Side-chain replacements in a minibinder against a pyridoxamine 5'-phosphate oxidase N-terminal domain-containing protein

A binder at this site has to cover nonpolar side chains that lie among carboxylates and exposed backbone groups, many of them in loops. Burying the former is generally favorable, whereas the latter give up their water at a cost unless they gain new partners. The target is a pyridoxamine 5'-phosphate oxidase N-terminal domain-containing protein from Gammaproteobacteria, and the binder has 64 residues. All structures and binding effects here are computed, so they are plausible estimates and not measurements.

Target sequence: MLTDDVLTSIEESVLCWLATVDVHGTPNVSPKEMFVAYGKGNQKTHILIANIASPNSVANIRANPAVCLSFVHVFKQKGFKLHGTARILNKDDASFAQKHQALYALTGDDFPFQRIIEIEVLKVNPILSPRYRLFPNTTEEEQIKSALDTYCVKNK

Starting binder sequence: GLTFSITSKADPERAARDQKFARRKLEAYGLKSDRDKVLLVIQAALALALRIGAPVELDYEVSN

This is the structural model for those sequences.
């Protein structure tokens, strides 16, 4: 079950990166934008990704369902990696309409899709800037300020 | 509220697409603070700049 910290991180991330492997074990990593947590009621156990244009990810998942999904908040300098197994859904799957609707809040009519990558999450690990690990009292505010300075971002 | 625009001389259609996506993400999720909303939009502009390999302009304003 995905914790509130993971759910918040998903909501605050623009991109995630989906790692898949082909039949030879060759890895592929593709960026995805349209992803949501999914599950019964408030118990989220899966990730749904709207697959608009990623033929390599689809081909790999059909051959080998092992995947890893990662996302990081660049300014908070923390995120998660989610290991799991994936499958490809289309309109012939009984659950497609319900899962399509879950993604629709994000995609609307502007980003149509015919396939869903559904990931059952089996393991969650944090991704943390080393400062969080070395200095446990490090705050998000400190890391945000540091990242804004690093990327030369100014508020007016 | 937060108002913003993302523009690019190099790829204006992609910038419009990514602006619309960022707007939908803000509408879909109830981020609590204006800071978190601004950081999401800055991340969207950075992601666009990375994808197209060219400068991106982000203008934003937070109003009470």
């Amino acid at each position: 079950m995905l914790t509130d910290d993971v759910l918040t991180s998903i909501e605050e991330s623009v991109l995630c990166w989906l790692a898949t492997v082909d039949v030879h074990g060759t890895p592929n990593v593709s960026p995805k934008e349209m992803f949501v947590a999914y599950g019964k009621g408030n118990q989220k156990t899966h990730i749904l990704i709207a697959n608009i244009a990623s033929p390599n990810s689809v081909a790999n998942i059909r051959a080998n369902p092992a995947v890893c999904l990662s996302f990081v908040h660049v300014f908070k300098q923390k995120g998660f990696k989610l290991h799991g197994t994936a499958r490809i859904l289309n309109k012939d799957d009984a659950s497609f309409a319900q899962k399509h609707q879950a993604l629709y809040a994000l995609t609307g009519d502007d980003f149509p899709f015919q396939r869903i990558i559904e990931i059952e999450v089996l393991k969650v690990n944090p991704i943390l800037s080393p400062r969080y690990r070395l200095f446990p009292n490090t705050t998000e505010e400190e890391q945000i300020k540091s990242a804004l300075d690093t990327y030369c971002v100014k508020n007016k | 509220g937060l108002t913003f625009s993302i523009t690019s001389k190099a790829d204006p259609e992609r910038a419009a697409r990514d602006q619309k996506f960022a707007r939908r993400k803000l509408e879909a999720y109830g981020l609590k603070s204006d800071r978190d909303k601004v950081l999401l939009v800055i991340q969207a502009a950075l992601a666009l700049a990375l994808r197209i390999g060219a400068p991106v302009e982000l203008d934003y304003e937070v109003s009470n």

The starting binder meets the target mainly through two helices. The first places F21 against target E33, M34, L106 and F111, with basic side chains nearby. The second gathers L39, I42, Q43 and L46 around target F75. Each design is made from, and compared with, the best sequence so far, called the reference. Residues belong to the binder unless marked as the target's.

Design 1 combines F21L, K25Q, Y29V and L39V and is predicted to be very harmful. In the reference, K25 hydrogen bonds to the backbone of target I10 and S13, Y29 lies against target E11, and L39 covers target H73, F75 and I144. The variant cannot be placed reliably, so its contacts are unknown. Shrinking three side chains while removing a charge plausibly leaves too little to hold it.

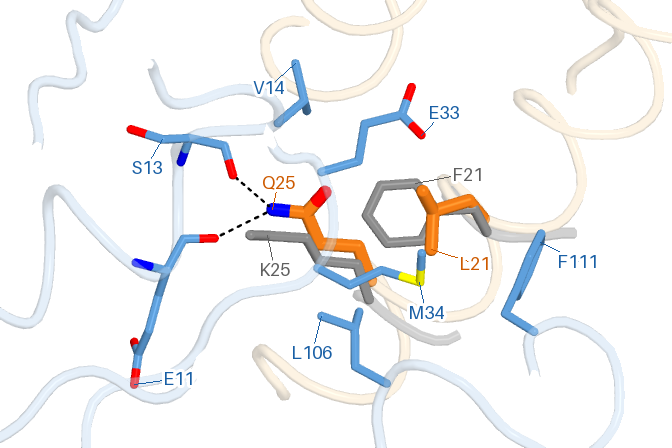
F21L and K25Q are shown near target E11, S13, M34 and L106, with old side chains gray, new ones orange and target residues blue. Each close-up shows one of several predicted models, with close polar atoms joined by dashes; the discussion ignores those that don't recur across predictions.

For design 2, R24K, R35Y, D36Q and R51V are together predicted to be very harmful. K24 keeps contact with target T107 but not L106. The other replacements remove salt bridges to target E141, K76 and E33, respectively. R14 takes over the pairing with target E33, but the other two bridges go unreplaced, which may explain part of the decline.

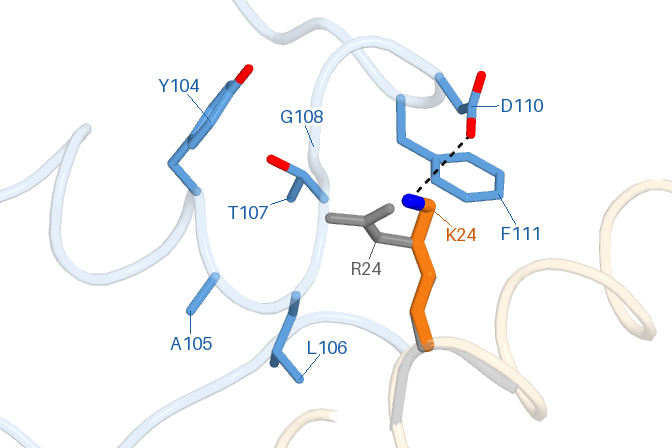
R24K is shown beside target L106, T107 and D110.

Design 3 carries L31H and Q43L, a pair predicted to be harmless, with no real gain, so the reference stays. Position 31 has little contact in either form. Leucine at 43 gives up hydrogen bonds to the backbone of target E12 and V74, yet still rests on target H73 and F75 and also meets target V14. Nonpolar contact may compensate for the lost bonds.

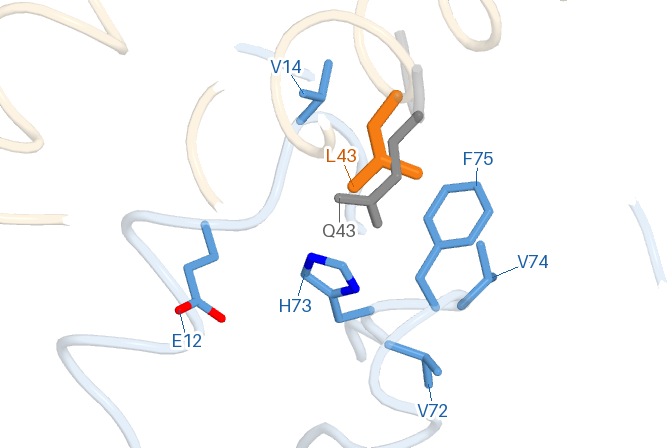
Q43L is shown among target E12, V14, H73, V74 and F75.

R24I and A44M, in design 4, are predicted to be strongly harmful. Isoleucine retains target L106 but loses target T107, while methionine meets target V14 as alanine does. Nearby, K25 loses its hydrogen bond to target I10 and its contact with target L106. A short, branched residue may suit position 24 poorly, or the longer one at 44 may shift the helices.

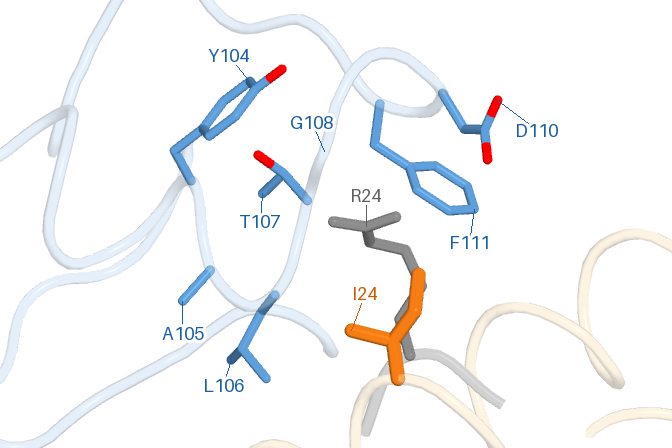
R24I is shown with target A105, L106 and T107.

Design 5 introduces R17F, K25D, Y29H and Q43R, and the set is predicted to be very harmful. No dependable binding geometry emerges. Aspartate at 25 cannot donate lysine's hydrogen bonds to the target backbone and would put a negative charge near target E11. Arginine may also be too large for the space that Q43 fills beside target H73 and F75.

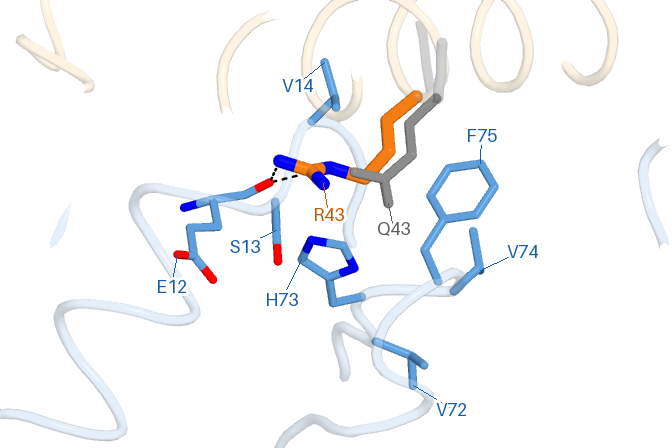
Q43R is shown near target E12, H73, V74 and F75.

In design 6, R17F, K20N, D36H and Q43S are predicted to be harmful. F17 preserves the contact with target F111, but the salt bridge from position 20 to target D110 becomes a neutral hydrogen bond, and that from 36 to target K76 disappears. S43 touches target V14 but loses glutamine's backbone bonds and, unlike leucine, leaves target H73 and F75. These losses probably add up.

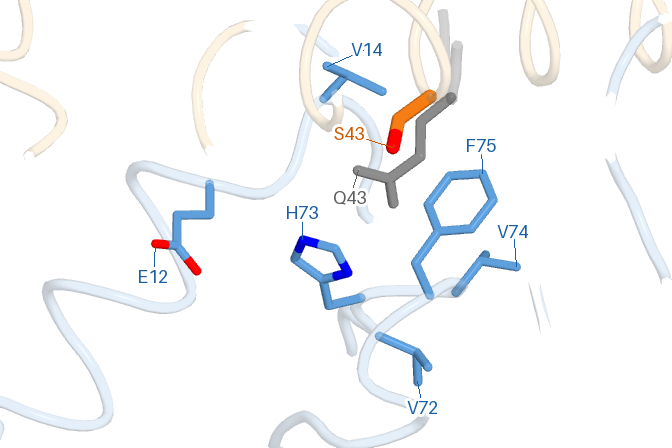
Q43S is shown with target V14, H73 and F75.

Design 7 pairs K20R with R51M and is predicted to be helpful, so both replacements enter the reference. R20 maintains the salt bridge to target D110. M51 leaves target E33 for the ring of target P31, and R14 pairs with the freed carboxylate. The broad guanidinium group at 20 may engage aspartate better than lysine does, although neither replacement is tested alone.

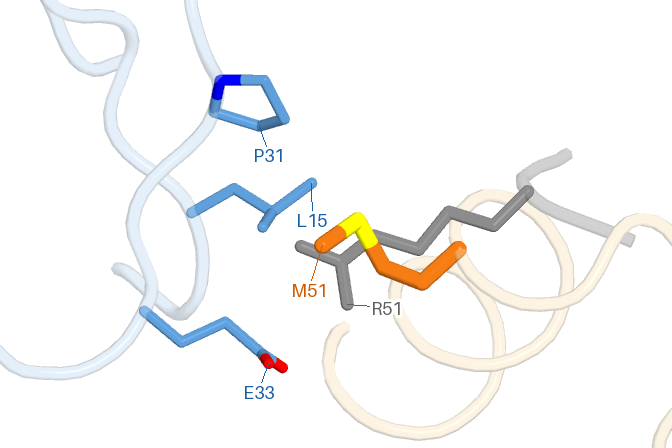
R51M is shown beside target L15, P31 and E33.

With D18F and A47T, design 8 is predicted to be harmful. Phenylalanine removes a negative charge close to target E33 but only grazes the surface, and threonine keeps alanine's contact with target L15. The bridge from R14 to target E33 is lost, and R24 trades a backbone hydrogen bond at target T107 for one at target A105. Relief of the repulsion apparently does not cover these changes.

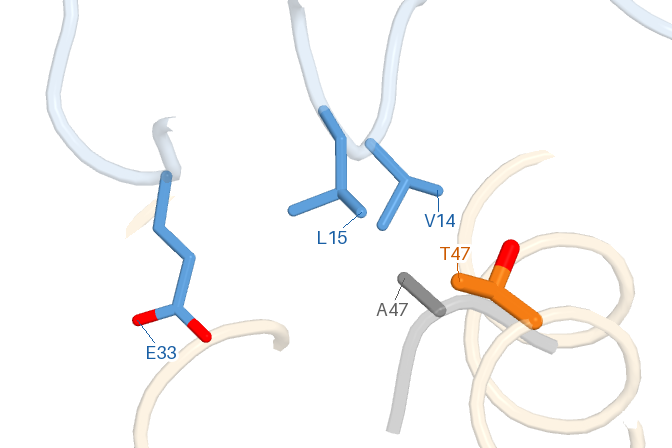
A47T is shown with target V14, L15 and E33.

A44I and L46M make up design 9 and are predicted to be harmless but no improvement, so neither is kept. The new side chains meet the same partners as the old, target V14 and F75 respectively. A few contacts elsewhere lapse, including the bond from K25 to target I10. Both positions appear to accept some variation in nonpolar shape.

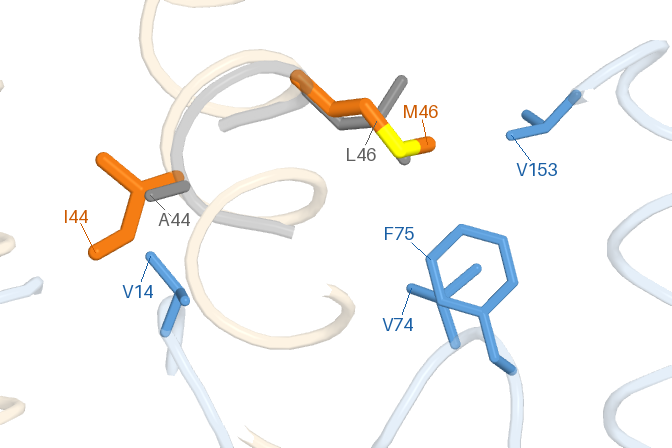
L46M and A44I are shown near target V14, V74 and F75.

Design 10, with D18R and Y29H, is predicted to be harmful. R18 turns a repulsion into a salt bridge with target E33, but R14 loses its own bridge to that residue, so the net gain may be small. H29 stays against target E11, while K25 loses contact there. A new charge pair can simply displace an existing one.

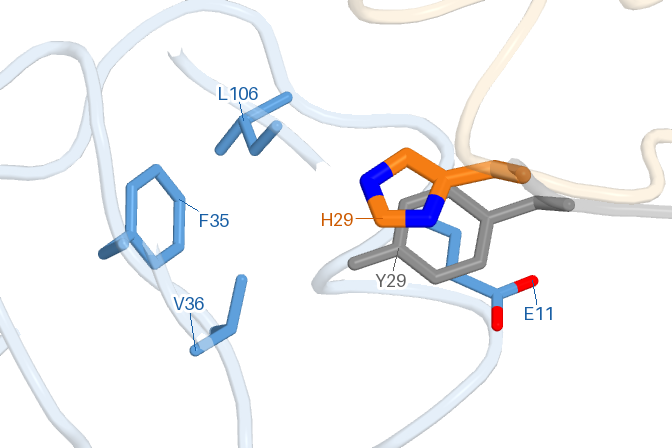
Y29H is shown beside target E11, F35 and L106.

The replacements in design 11, D36F and L40F, are predicted to be very harmful. F36 still touches target K76 but cannot form aspartate's salt bridge. F40 reaches target V14 as well as E12, while Q43 loses target V14 and R35 loses target I144. The two rings may crowd the second helix in addition to costing it a charge pair.

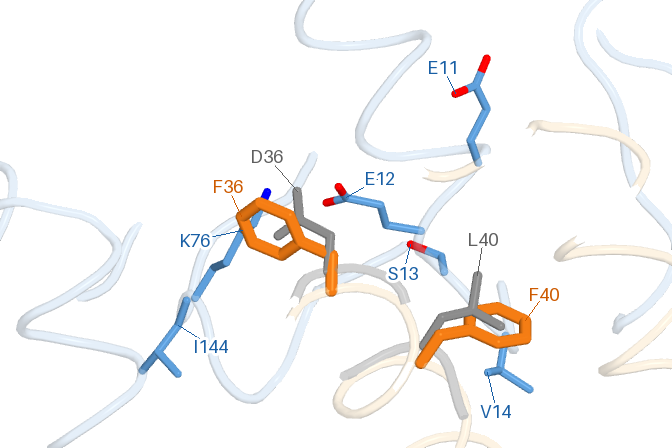
L40F and D36F are shown with target E12, V14 and K76.

Design 12 contains K25N and L58W and is predicted to be harmful. Asparagine remains against target L106, but the backbone bonds to target I10 and S13 and the contact with target E11 are gone, probably because it is too short. Tryptophan gives the previously marginal position 58 a contact with target V153, which seems insufficient compensation.

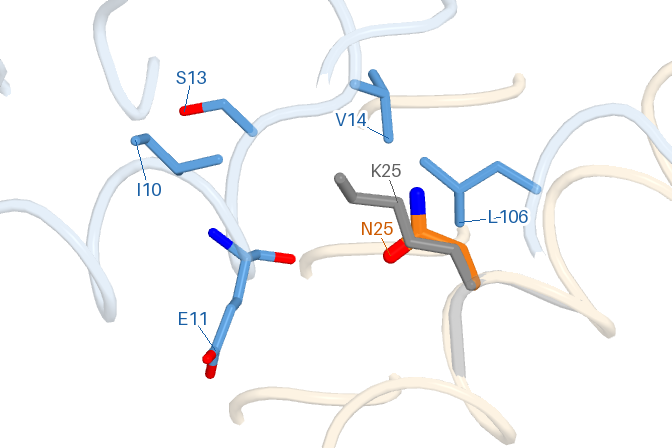
K25N is shown among target I10, E11, S13 and L106.

Taken together, R20P, D36E, M51R and Y60F in design 13 are predicted to be severely harmful. Proline loses the bridge to target D110 and is likely to distort the first helix, where R17 also loses target D110 and F111. F60 lacks the hydroxyl that can bond to target N155. E36 keeps the bridge to target K76 and adds a hydrogen bond to target H73, and R51 regains target E33, leaving proline the likeliest cause.

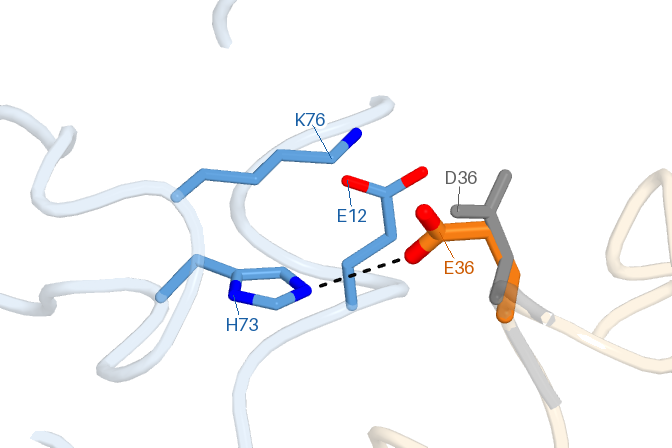
D36E is shown with target E12, H73 and K76.

Design 14 brings D36Q, L39D, I42F and Q43L to the second helix, with an effect predicted to be very harmful. Salt bridges to target K76 and E141 are lost, position 39 no longer reaches target I144, and L46 leaves target F75. Since Q43L is tolerated in design 3, suspicion falls more on the others, especially the carboxylate at 39 beside the ring of target F75.

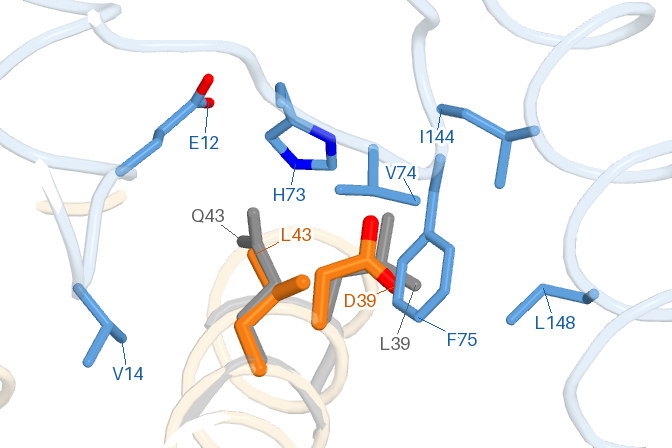
Q43L and L39D are shown near target H73, F75 and I144.

R20K, K25R, L39K and L58A, combined in design 15, are predicted to be very harmful. The modelled complex is too uncertain for contacts to be read. K20 is accommodated in the starting binder and L58 has little contact to lose. More plausible causes are a charge in the nonpolar site at 39, or arginine fitting poorly where K25 meets the target backbone.

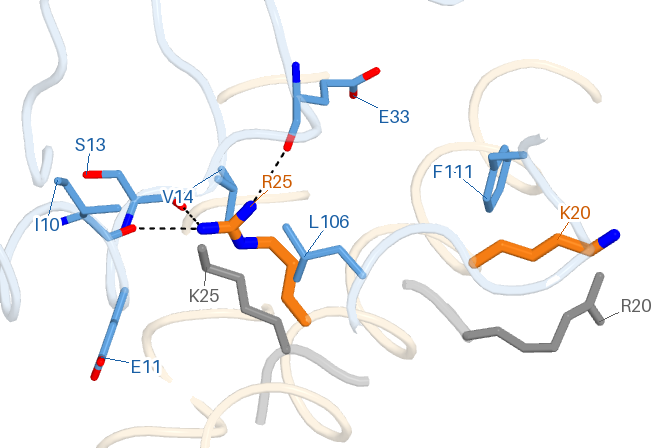
K25R and R20K are shown with target I10, S13, L106 and F111.

Design 16 has D18M, R20M, F21R and K25H and is predicted to be harmful. R21 forms a salt bridge with target E33 and hydrogen bonds to the backbone of target V14 and E33. However, M20 cannot pair with target D110, R14 loses its bridge, and H25 exchanges lysine's backbone bonds for one to target E11. The new polar contacts may not repay these losses and the cost of burying arginine.

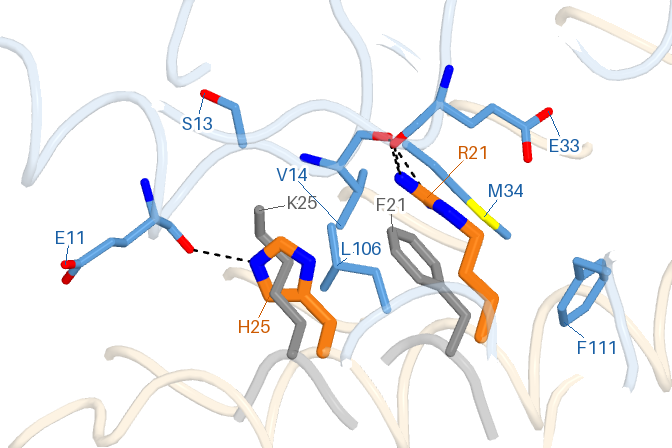
F21R and K25H are shown among target E11, V14, E33 and M34.

In design 17, the combination of R35W, L39M, Q43L and D59Y is predicted to be highly harmful. Its placement on the target is unresolved. Tryptophan cannot reproduce the salt bridge from R35 to target E141, and methionine may fit less well than L39 against target H73, F75 and I144. Position 59 is peripheral in the reference.

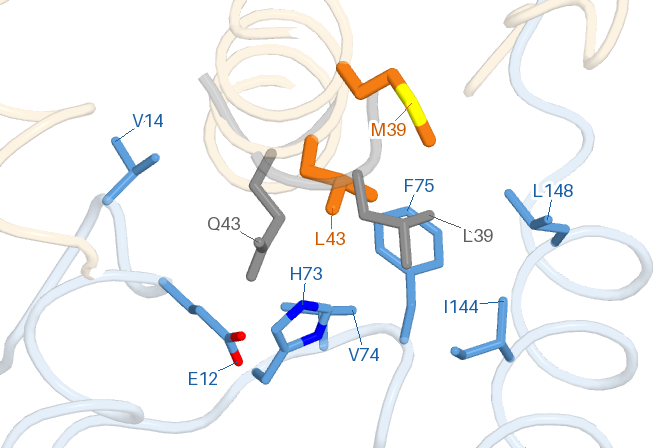
Q43L and L39M are shown near target H73, F75 and I144, with the variant laid onto the earlier design's pose.

Design 18 combines D18Y, Y29S, A47T and M51R, is predicted to be helpful, and becomes the reference. Y18 replaces a repulsion with a hydrogen bond to target E33 and also lies against target F111. T47 extends from target L15 to V14 and E33. R51 takes over the bridge to target E33 from R14 and bonds to the backbone of target P31. S29 stays beside target E11, which gains a hydrogen bond from the G30 backbone. The contrast with design 8, which has F18 and T47, suggests a role for the tyrosine hydroxyl, but positions 29 and 51 also differ.

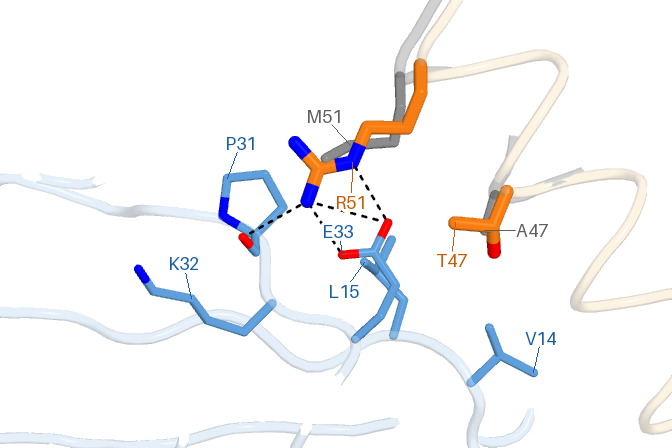
A47T and M51R are shown with target V14, L15, P31 and E33.

R24W, K25Q, D36Q and Q43I, in design 19, are predicted to be very harmful. No trustworthy complex is obtained. In the reference, R24 bonds to the backbone of target L106 and T107 and pairs with target D110, a network that tryptophan cannot match. The other replacements remove the charges at 25 and 36 and the amide at 43, so both helices probably lose polar anchors.

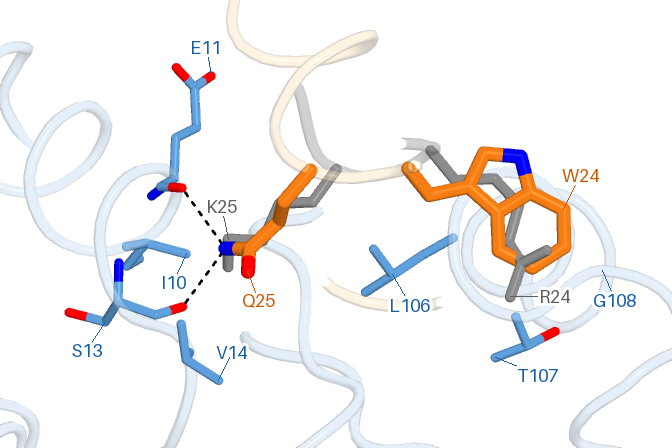
R24W and K25Q are shown near target I10, S13, L106 and T107.

The best overall is design 18, which is predicted to bind far better than the starting binder. It differs by D18Y, K20R, Y29S and A47T, with position 51 back at arginine.

Final binder sequence: GLTFSITSKADPERAARYQRFARRKLEASGLKSDRDKVLLVIQAALTLALRIGAPVELDYEVSN

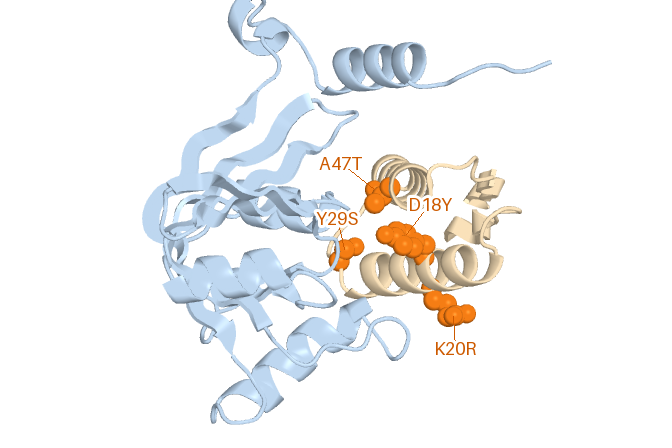
The whole final complex is shown with the target pale blue, the binder pale orange and side chains that differ from the start as orange spheres.

The predictions favor nonpolar contacts bordered by well-placed charges and hydrogen-bond donors, although every design changes several residues and individual preferences are therefore inferred. On the first helix, they favor F21 against target M34 and L106, arginines at 20 and 24 toward target D110 and the neighboring backbone, and lysine at 25 for the backbone of target I10 and S13. Target E33 is best served by Y18, T47 and R51 together, accompanied by serine at 29 in the binder's loop. On the second helix, they favor leucine at 39 and nonpolar residues at 42 and 46 around target F75, with R35 and D36 pairing with target E141 and K76. There is some latitude for leucine at 43, isoleucine at 44 and methionine at 46.

The predictions argue against a charge at 39, proline in the first helix, and aromatic rings at both 36 and 40. Every design that replaces F21, R24, K25, R35, D36 or L39 fares worse, so these side chains are best retained, even when an alternative offers new contacts.